Fitting a Small Helical Protein to a Phosphoglycerate Mutase Surface

The target is the 2,3-diphosphoglycerate-dependent phosphoglycerate mutase of a Parcubacteria bacterium, an enzyme that interconverts 3- and 2-phosphoglycerate in glycolysis. The binder is a 69-residue helical miniprotein. Every structure and outcome here is computed from modelled interfaces; none is measured at the bench.

Target sequence: MIALYIVRHGETDYNKQGRYLGRTDISLSSDGIRQAKELTMEVKGFPVDVVISSPLKRTMEMAHIIAPDKDIVKDDHFIERSIGVYEGLTKQEAKNKYPDLYGRNITRIFNEAPPHGETIKQVQERVFEGINELKQKYQGKNILLVSHAFIAKVINKYFHPDLSDEDFFKFVLPLAGIAKYKIF

Starting binder: MIFSFFLRDFFFSHLFSIRRLKNKIKSEKFKELAKRFEEASKNPGSVSDEEYEKLIKEFQDIISEYEID

Backbone model:
Amino acid sequence: MIALYIVRHGETDYNKQGRYLGRTDISLSSDGIRQAKELTMEVKGFPVDVVISSPLKRTMEMAHIIAPDKDIVKDDHFIERSIGVYEGLTKQEAKNKYPDLYGRNITRIFNEAPPHGETIKQVQERVFEGINELKQKYQGKNILLVSHAFIAKVINKYFHPDLSDEDFFKFVLPLAGIAKYKIF
Amino acid sequence: MIFSFFLRDFFFSHLFSIRRLKNKIKSEKFKELAKRFEEASKNPGSVSDEEYEKLIKEFQDIISEYEID
């Protein structure tokens, strides 16, 4: 792998509503589709050899729009963080329904998670394994990876292992945004 | 932060996000940042990497409070 391009999927209705999304498998909104079409012109100019996507609908739809002439390889390592019982809730609904979990800021504790969710440590382990496998399998190739907000934070940590916890959380890849990491 | 390469492309990803969020985020701090992003986008060859990094960091400080993680 020479370069890794990371794309965050476009808007969904949950993003529009400020709801925890996680693994809830909803499609791009009409605005999300528009965002994907806008990004397509930029992606067309990039030397992409392999397109990889999280298996969720919104990322597969994003990948098909921005790279219509490429086969899309699904990779479960890059599925979004499960947020468990928070999924579908707004911040206020989560605070009301789970005041102790919310008050402890449980989604930001590296070895804890809402019930049925993934810890940040668990996500980091599978994403790092996924990146290491891509490096081995696709030597000399440029990869476009279509994934999610939290996965982008973890990938950023992979390439910048000395990030503070604060800077880890402050990194935000925008909806339908793209970042590039250089590999030998 | 990450900004050793392709910082200009990363900046424009944030610019597109700001344009989409202008009507959704009402804070004066965000409105002022959006103006600075637009101004920087008009003369990309004259904007230093340090200026791009500063704008991106300010955006990430604001938007991280609105993102759900």

The site poses a mixed chemical problem. Greasy target residues (Phe171, Leu173, Pro174, Leu175) lie beside a strand, Gly177 to Lys182, whose backbone can hydrogen-bond. Around them sit basic residues (Lys91, Arg108, Lys153, Lys170, Lys180, Lys182) and a few acidic ones (Glu11, Glu42). A binder must bury grease, satisfy polar groups and match charges at once. In the starting model, helix 1 of the binder lies along the strand and the greasy patch, while helix 3 and the C-terminal tail reach Phe171, Val172 and the basic residues. Each step below alters the best design so far, called the reference.

Problem: Ser13, on binder helix 1, lies against the target's Gly177, and its side chain hydrogen-bonds to the backbone of Ile178. What follows from valine in place of Ser13?

Solution: The modelled interface deteriorates, and the reference stands. The model no longer settles on a reliable placement. Valine is similar in size but cannot hydrogen-bond, which probably matters beside this backbone.

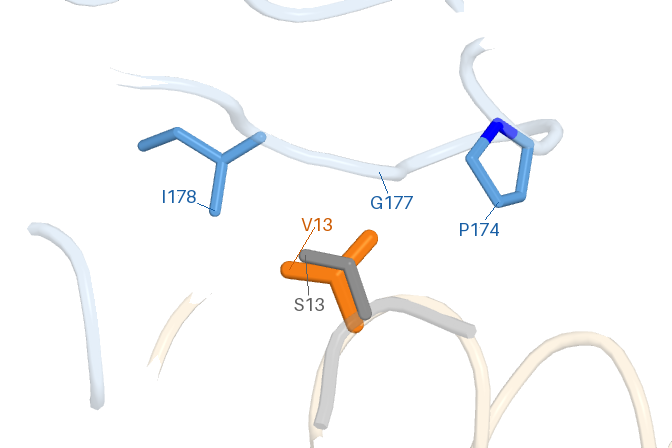
Valine (orange) in place of the binder's Ser13 (gray), laid onto the earlier design's pose, with the target's Pro174, Gly177 and Ile178 in blue. Each close-up shows one of several predicted models, with close polar atoms joined by dashes; the description keeps to bonds found in a majority of the models.

Problem: Three substitutions come together: aspartate in place of Phe5, glutamate in place of Phe6, and phenylalanine in place of His14. Phe5 lies on the target's Lys180 and Tyr181, Phe6 on Lys180, and His14 on Pro174. Does the trio help?

Solution: The modelled interface improves, and all three substitutions enter the reference. The pose shifts. Glu6 now hydrogen-bonds to the target's His160 and rests on Tyr181, Asp5 is only loosely near Lys182, and Phe14 still covers Pro174. Acidic side chains plausibly suit a lysine-bearing strand better than phenylalanines do, though the three effects cannot be separated.

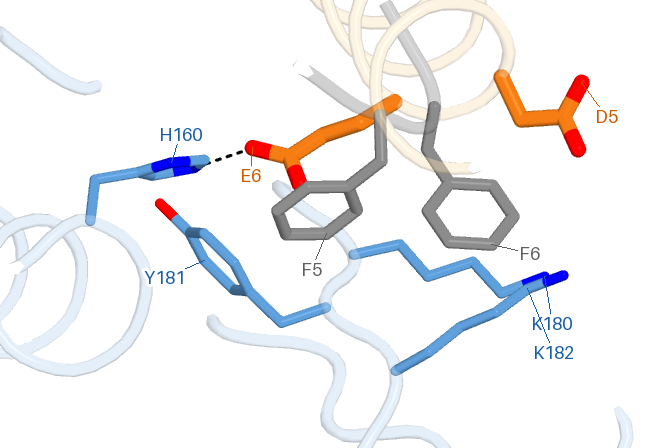
Glutamate in place of Phe6 and aspartate in place of Phe5, with the old binder laid onto the new pose, near the target's His160, Lys180, Tyr181 and Lys182.

Problem: Now glutamate replaces Asp9, leucine replaces Lys24, and leucine replaces Ala34. Asp9 is only loosely near the target's Lys180, Lys24 sits close to the like-charged Arg34 of the target, and the binder's Ala34 has no steady contact. What happens?

Solution: The modelled interface deteriorates sharply, so none of the three is kept. No dependable pose emerges. The earlier contacts do not explain so large a loss; removing Lys24's charge even relieves a repulsion on paper.

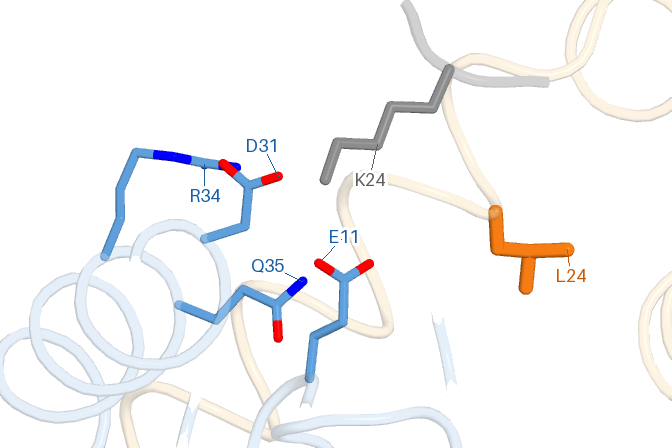
Leucine in place of Lys24, laid onto the earlier design's pose, with the target's Glu11, Asp31, Arg34 and Gln35.

Problem: The next step puts proline in place of Ile2, arginine in place of Phe16, and isoleucine in place of Asp69. Ile2 touches nothing steadily. Phe16 lies on the target's Glu42. Asp69, at the C-terminus, forms a salt bridge with Arg108 and a backbone hydrogen bond to Thr107. Is the exchange worthwhile?

Solution: It is: the modelled interface improves, and the reference takes up all three. Arg16 forms a salt bridge with Glu42. Ile69 gives up Arg108 but keeps its backbone bond to Thr107, adds one to Tyr20, and nestles against Phe150 and Lys153. Opposite charge at 16 and grease at 69 both look like sensible matches, but the credit is shared. Pro2 still touches nothing.

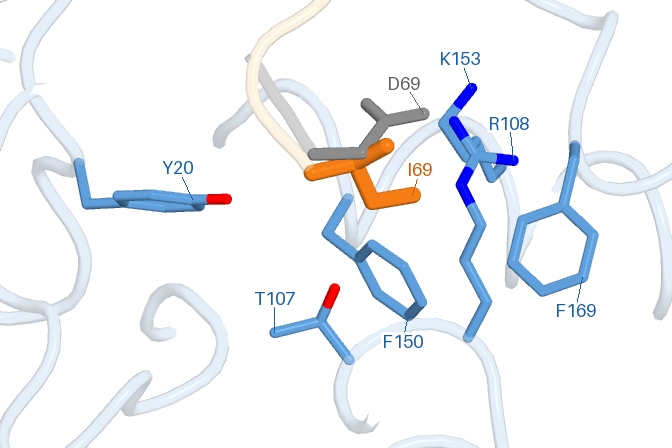
Isoleucine in place of Asp69, with the target's Tyr20, Thr107, Arg108, Phe150, Lys153 and Phe169.

Problem: Consider tyrosine in place of Phe14, alanine in place of Ser17 and glycine in place of Asp61. Phe14 and Ser17 both rest on the target's Pro174, while Asp61, on helix 3, forms a salt bridge with Lys170. How much do these contacts matter?

Solution: The modelled interface holds about level, and the reference is unchanged. Tyr14 and Ala17 still cover Pro174, whereas Gly61 loses Lys170. Tyrosine keeps the aromatic ring, which may be why position 14 accepts it. Phe10 drifts from Phe171 and Leu173 towards Ile178 and Lys180.

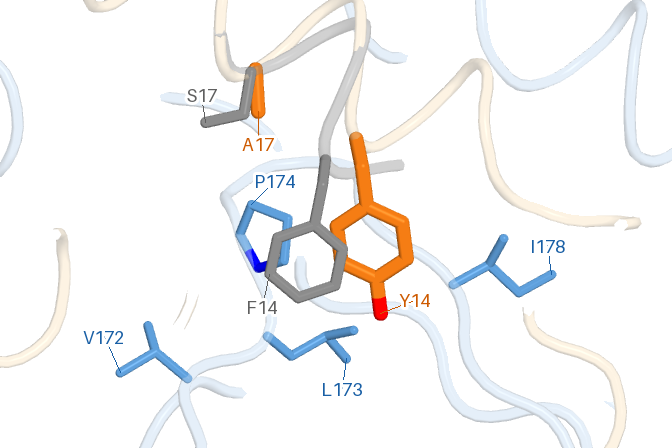
Tyrosine in place of Phe14 and alanine in place of Ser17, with the target's Val172, Leu173, Pro174 and Ile178.

Problem: Tyrosine replaces Glu6, isoleucine replaces Phe10, and alanine replaces Ile68. Glu6 now pairs with the target's Lys182 and also lies along Lys180. Phe10 fills a pocket of Phe171, Leu173 and Ala179. Ile68 covers Gly18, Tyr20 and Lys91. Can these contacts be remodelled together?

Solution: Not in this prediction. The modelled interface deteriorates severely, no trustworthy pose remains, and the reference stays put. The step removes a charge and trims two greasy side chains; any of these losses could contribute, and nothing here separates them.

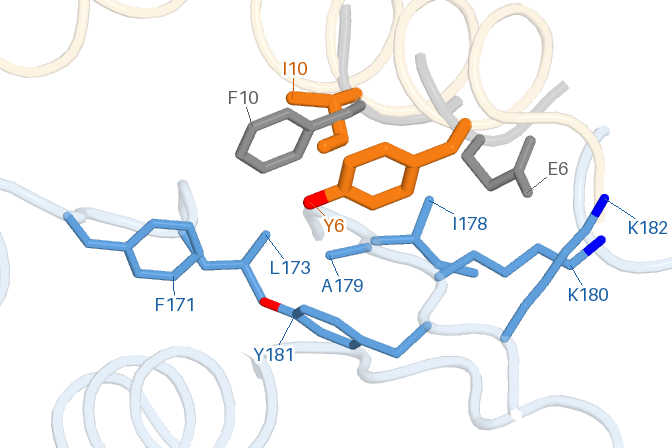
Isoleucine in place of Phe10 and tyrosine in place of Glu6, laid onto the earlier design's pose, with the target's Phe171, Leu173, Ile178, Ala179, Lys180, Tyr181 and Lys182.

Problem: Threonine is placed at Ser13, leucine at Phe14 and alanine at Glu67. Ser13 and Phe14 keep their contacts with Gly177, the Ile178 backbone and Pro174. Glu67, near the C-terminus, forms a salt bridge with the target's Lys153, a backbone hydrogen bond to Lys91, and contact with Val172. Do the smaller changes suffice?

Solution: The modelled interface deteriorates, and the reference is retained. Thr13 keeps the side-chain bond to the Ile178 backbone, and Leu14 still reaches Pro174. Ala67 is left only loosely near Lys91. Loss of the negative charge facing Lys153 is the clearest suspect, though not an isolated one.

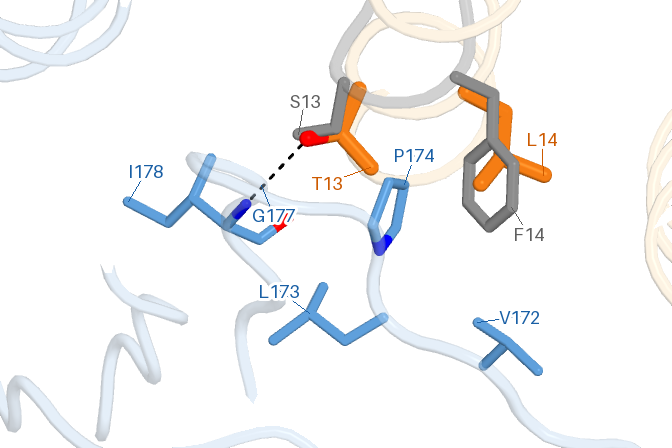
Threonine in place of Ser13 and leucine in place of Phe14, with the target's Val172, Leu173, Pro174, Gly177 and Ile178.

Problem: One substitution stands alone here: glutamate in place of Asp61, which forms a salt bridge with the target's Lys170. Does a longer acid do more?

Solution: The modelled interface is essentially unmoved, and aspartate stays in the reference. Glu61 keeps the salt bridge and also lies along Lys170. The charge is the same, which probably explains the near-tie.

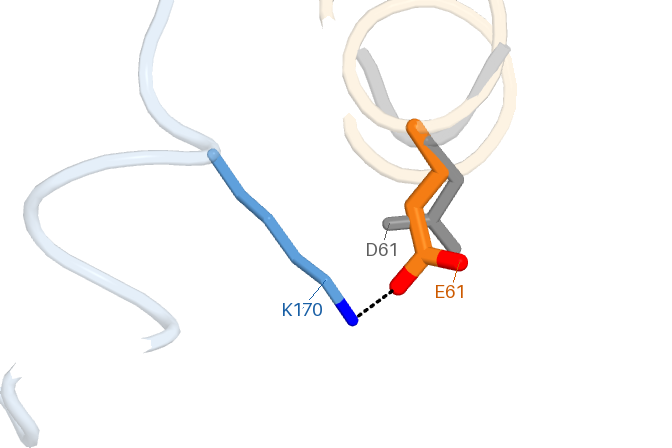
Glutamate in place of Asp61, with the target's Lys170.

Problem: Asn23, on helix 1, has no steady contact with the target. What does lysine in place of Asn23 do?

Solution: The modelled interface improves, and Lys23 joins the reference. Yet Lys23 itself touches nothing steadily. Its neighbors rearrange: Lys24's side chain hydrogen-bonds to the backbone of the target's Asn15, and Arg20 leaves Gln35 and Glu38 for Leu175. The contacts do not show why a residue away from the interface has this effect.

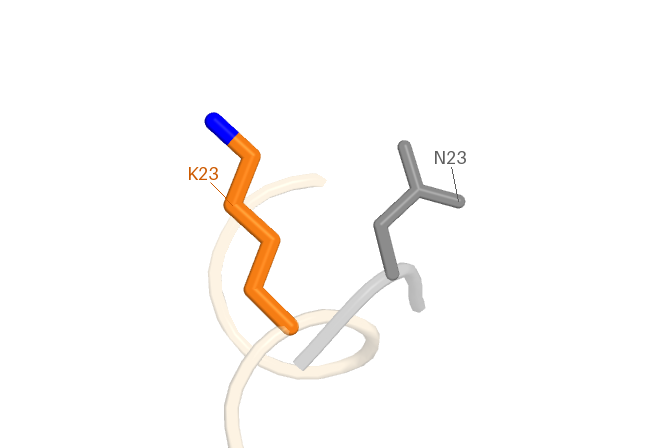
Lysine in place of Asn23, with no target residue close enough to be drawn.

Problem: Glutamine goes in at Glu6, leucine at Lys24 and glutamate at Ile69. Glu6 lies along the target's Lys180 and Lys182, and Lys24 holds the Asn15 backbone. Ile69 sits among Phe150, Lys153 and Phe169, with backbone bonds to Tyr20 and Thr107. Could a tail acid now pay its way?

Solution: The modelled interface deteriorates heavily, leaving the reference as before. Gln6 keeps Lys180 but not Lys182, Leu24 touches nothing steadily, and Glu69 trades all of Ile69's contacts for a salt bridge with Arg108. One ion pair may not repay that lost greasy contact, but the other two substitutions share the blame.

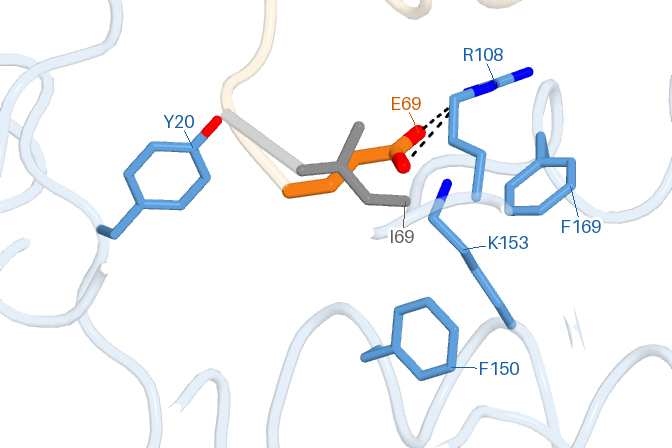
Glutamate in place of Ile69, with the target's Tyr20, Arg108, Phe150, Lys153 and Phe169.

Problem: Arg20, on helix 1, lies against the target's Leu175. What does its side chain contribute, judged by glycine in place of Arg20?

Solution: Little, by this test: the modelled interface stays about the same, and arginine remains in the reference. Gly20 has no steady contact, so the one with Leu175 appears dispensable.

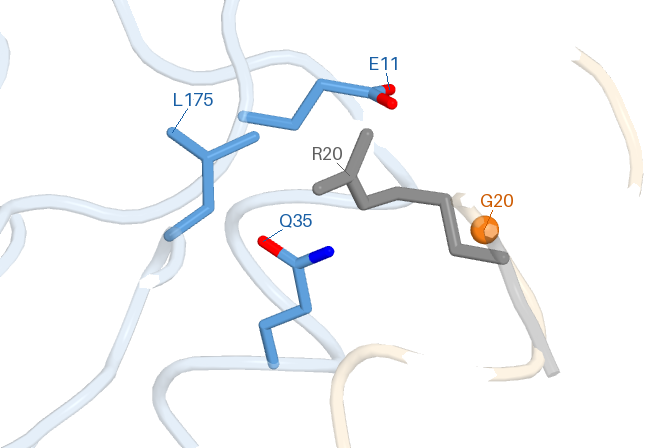
Glycine in place of Arg20, with the target's Glu11, Gln35 and Leu175.

Problem: Ser13 now touches the target's Pro174 and Gly177 and still bonds through its side chain to the Ile178 backbone. What does alanine in place of Ser13 reveal?

Solution: The modelled interface deteriorates greatly, and serine stays. Ala13 is only loosely near Ile178. Alanine is serine without its hydroxyl, so the lost hydrogen bond is the likely reason.

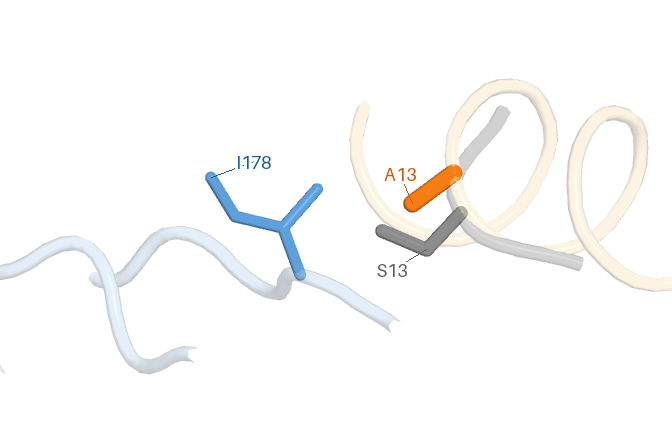
Alanine in place of Ser13, with the old binder laid onto the new pose, near the target's Ile178.

Problem: Leucine again replaces Lys24, this time with lysine in place of Arg36 and methionine in place of Phe59. Lys24 bonds to the target's Asn15 backbone; Arg36 and Phe59 have no steady contact. What is the result?

Solution: Another large drop: the modelled interface deteriorates, no reliable pose appears, and the reference is untouched. Leucine cannot make Lys24's hydrogen bond, a plausible but unproven cause given its two companions.

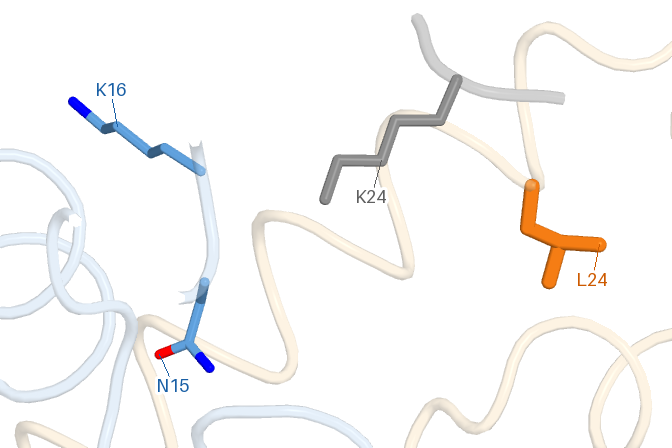
Leucine in place of Lys24, laid onto the earlier design's pose, with the target's Asn15 and Lys16.

Problem: Next come leucine in place of Phe14, threonine in place of Lys24, and isoleucine in place of Gln60. Phe14 covers the target's Pro174, and Lys24 holds the Asn15 backbone. Gln60, on helix 3, lies on Phe171 while its side chain bonds to the Val172 backbone. Is polarity needed at 60?

Solution: The modelled interface deteriorates badly, without a credible pose, and the reference persists. Isoleucine cannot replace glutamine's hydrogen bond, which may contribute, but the three changes remain tangled.

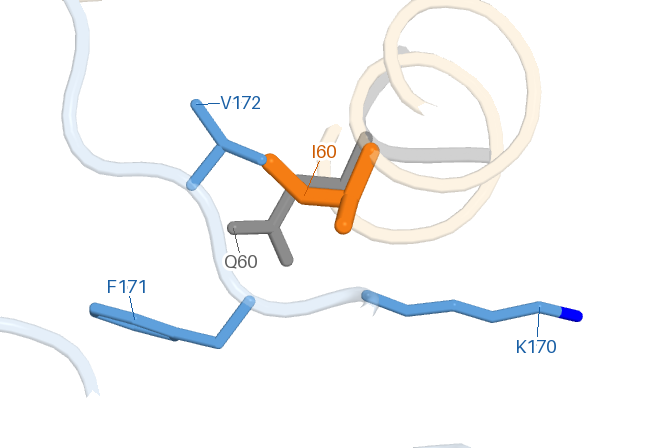
Isoleucine in place of Gln60, laid onto the earlier design's pose, with the target's Lys170, Phe171 and Val172.

Problem: Isoleucine replaces Phe10, glutamine replaces Arg20, and aspartate replaces Ile63. Phe10 fills the Phe171, Leu173 and Ala179 pocket, Arg20 touches Leu175, and Ile63 rests on the target's Val172. Which loss would tell?

Solution: The modelled interface deteriorates by a wide margin, again with no firm pose, and nothing is adopted. Since glycine at 20 costs little, suspicion falls on the other two: a smaller, non-aromatic side chain at 10 and a charge set against Val172.

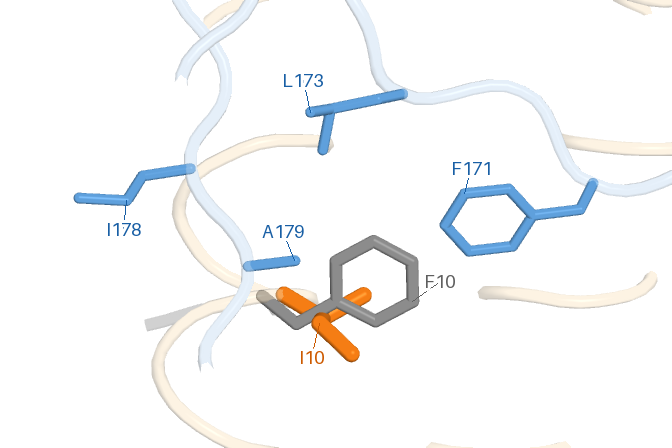
Isoleucine in place of Phe10, with the target's Phe171, Leu173, Ile178 and Ala179.

Problem: Asp9 sits near the target's Glu42, a like charge, and touches Phe46. Arginine in place of Asp9 should ease that repulsion. It comes with glutamate in place of Asp61 and alanine in place of Ser64, both of which start in contact with Lys170. Does the charge logic hold?

Solution: The modelled interface deteriorates strongly, and the reference keeps its residues. Arg9 does reach Glu42, Gly45 and Phe46, but the pose shifts and Phe10 loses Phe171 and Leu173. That lost greasy contact may outweigh the better charge match.

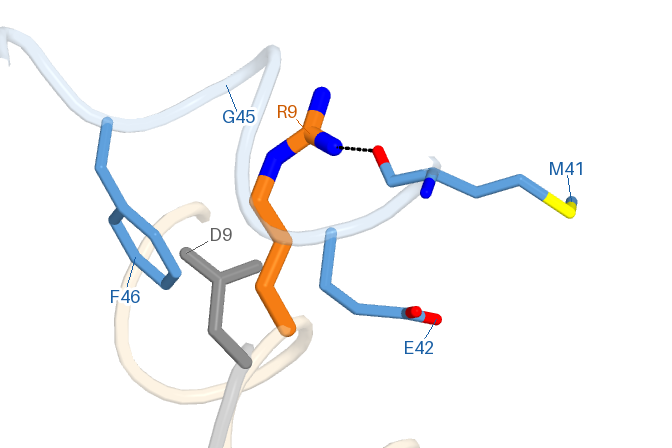
Arginine in place of Asp9, with the old binder laid onto the new pose, near the target's Met41, Glu42, Gly45 and Phe46.

Problem: Ser4, in the N-terminal loop, has no steady contact. Can phenylalanine in place of Ser4 find some grease?

Solution: It does not. The modelled interface deteriorates markedly, and serine stays. Phe4 gains no steady contact, while Asp9 loses Phe46 and Ser13 loses Pro174. These small shifts do not fully explain the size of the drop.

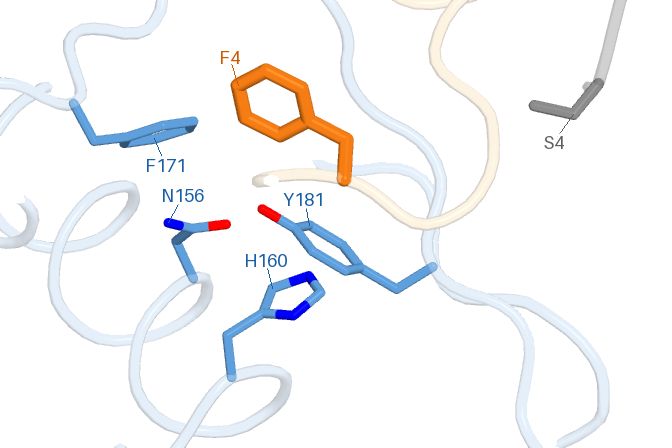
Phenylalanine in place of Ser4, with the old binder laid onto the new pose, near the target's Asn156, His160, Phe171 and Tyr181.

Problem: Asparagine replaces both Arg20 and Glu67, and alanine replaces Ser64. Arg20 touches the target's Leu175, Ser64 touches Lys170, and Glu67 pairs with Lys153, contacts Val172 and bonds through its backbone to Lys91. Can a neutral polar residue stand in for Glu67?

Solution: The modelled interface deteriorates, and the reference is unchanged. Asn67 keeps the backbone bond to Lys91 but loses Lys153 and Val172, while Ala64 loses Lys170. Asparagine has no charge to offer Lys153, a likely part of the loss.

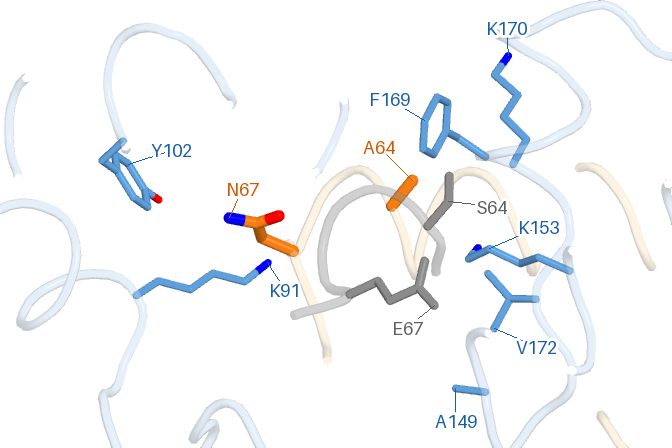
Asparagine in place of Glu67 and alanine in place of Ser64, with the target's Lys91, Tyr102, Ala149, Lys153, Phe169, Lys170 and Val172.

The best design overall is therefore the reference formed when lysine replaced Asn23. It also carries Pro2, Asp5, Glu6, Phe14, Arg16 and Ile69, and its modelled interface is far better than the starting one.

Final binder: MPFSDELRDFFFSFLRSIRRLKKKIKSEKFKELAKRFEEASKNPGSVSDEEYEKLIKEFQDIISEYEII

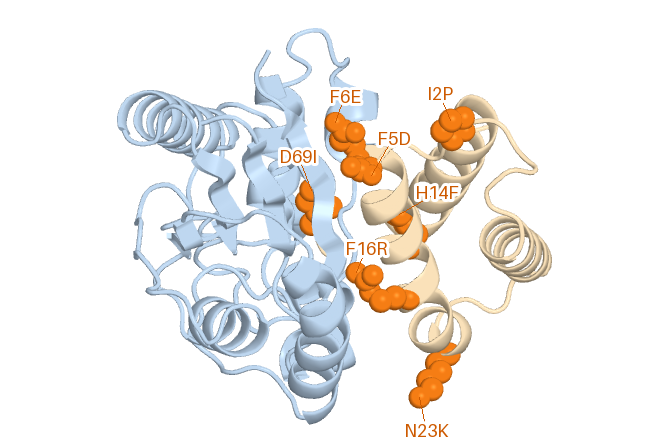
The whole final complex, with the target in pale blue, the binder in pale orange, and the side chains that differ from the start as orange spheres.

What, then, does this target want from a binder? The predictions speak most clearly at position 13, where a small side chain with a hydroxyl should meet the Ile178 backbone: valine and alanine, each tested alone, both do worse. At position 10 they favor phenylalanine against Phe171, Leu173 and Ala179; isoleucine appears only in failing groups. Position 14 favors an aromatic ring over Pro174, with tyrosine tolerated and leucine doubtful.

Charge should follow the target's map. The predictions favor an acid at 6 near Lys180 and Lys182, an acid at 67 facing Lys153, and arginine at 16 facing Glu42, though each was tested only in company. Position 61 is forgiving. Lys24 seems worth keeping, since every group that replaces it fares far worse, but it was never tested alone. At the tail, isoleucine at 69 looks better than an acid, and Ile63 and Ile68 are best left greasy, again with shared evidence. Gln60 is best kept for its bond to the Val172 backbone, on similarly tangled evidence.

What to avoid is removing the hydroxyl at 13, adding bulk at position 4, or correcting one charge clash at 9 without checking that Phe10 stays buried. Arg20 can be trimmed at little predicted cost. Lysine at 23 is favored for reasons the contacts do not reveal, a reminder that residues outside the interface can matter too.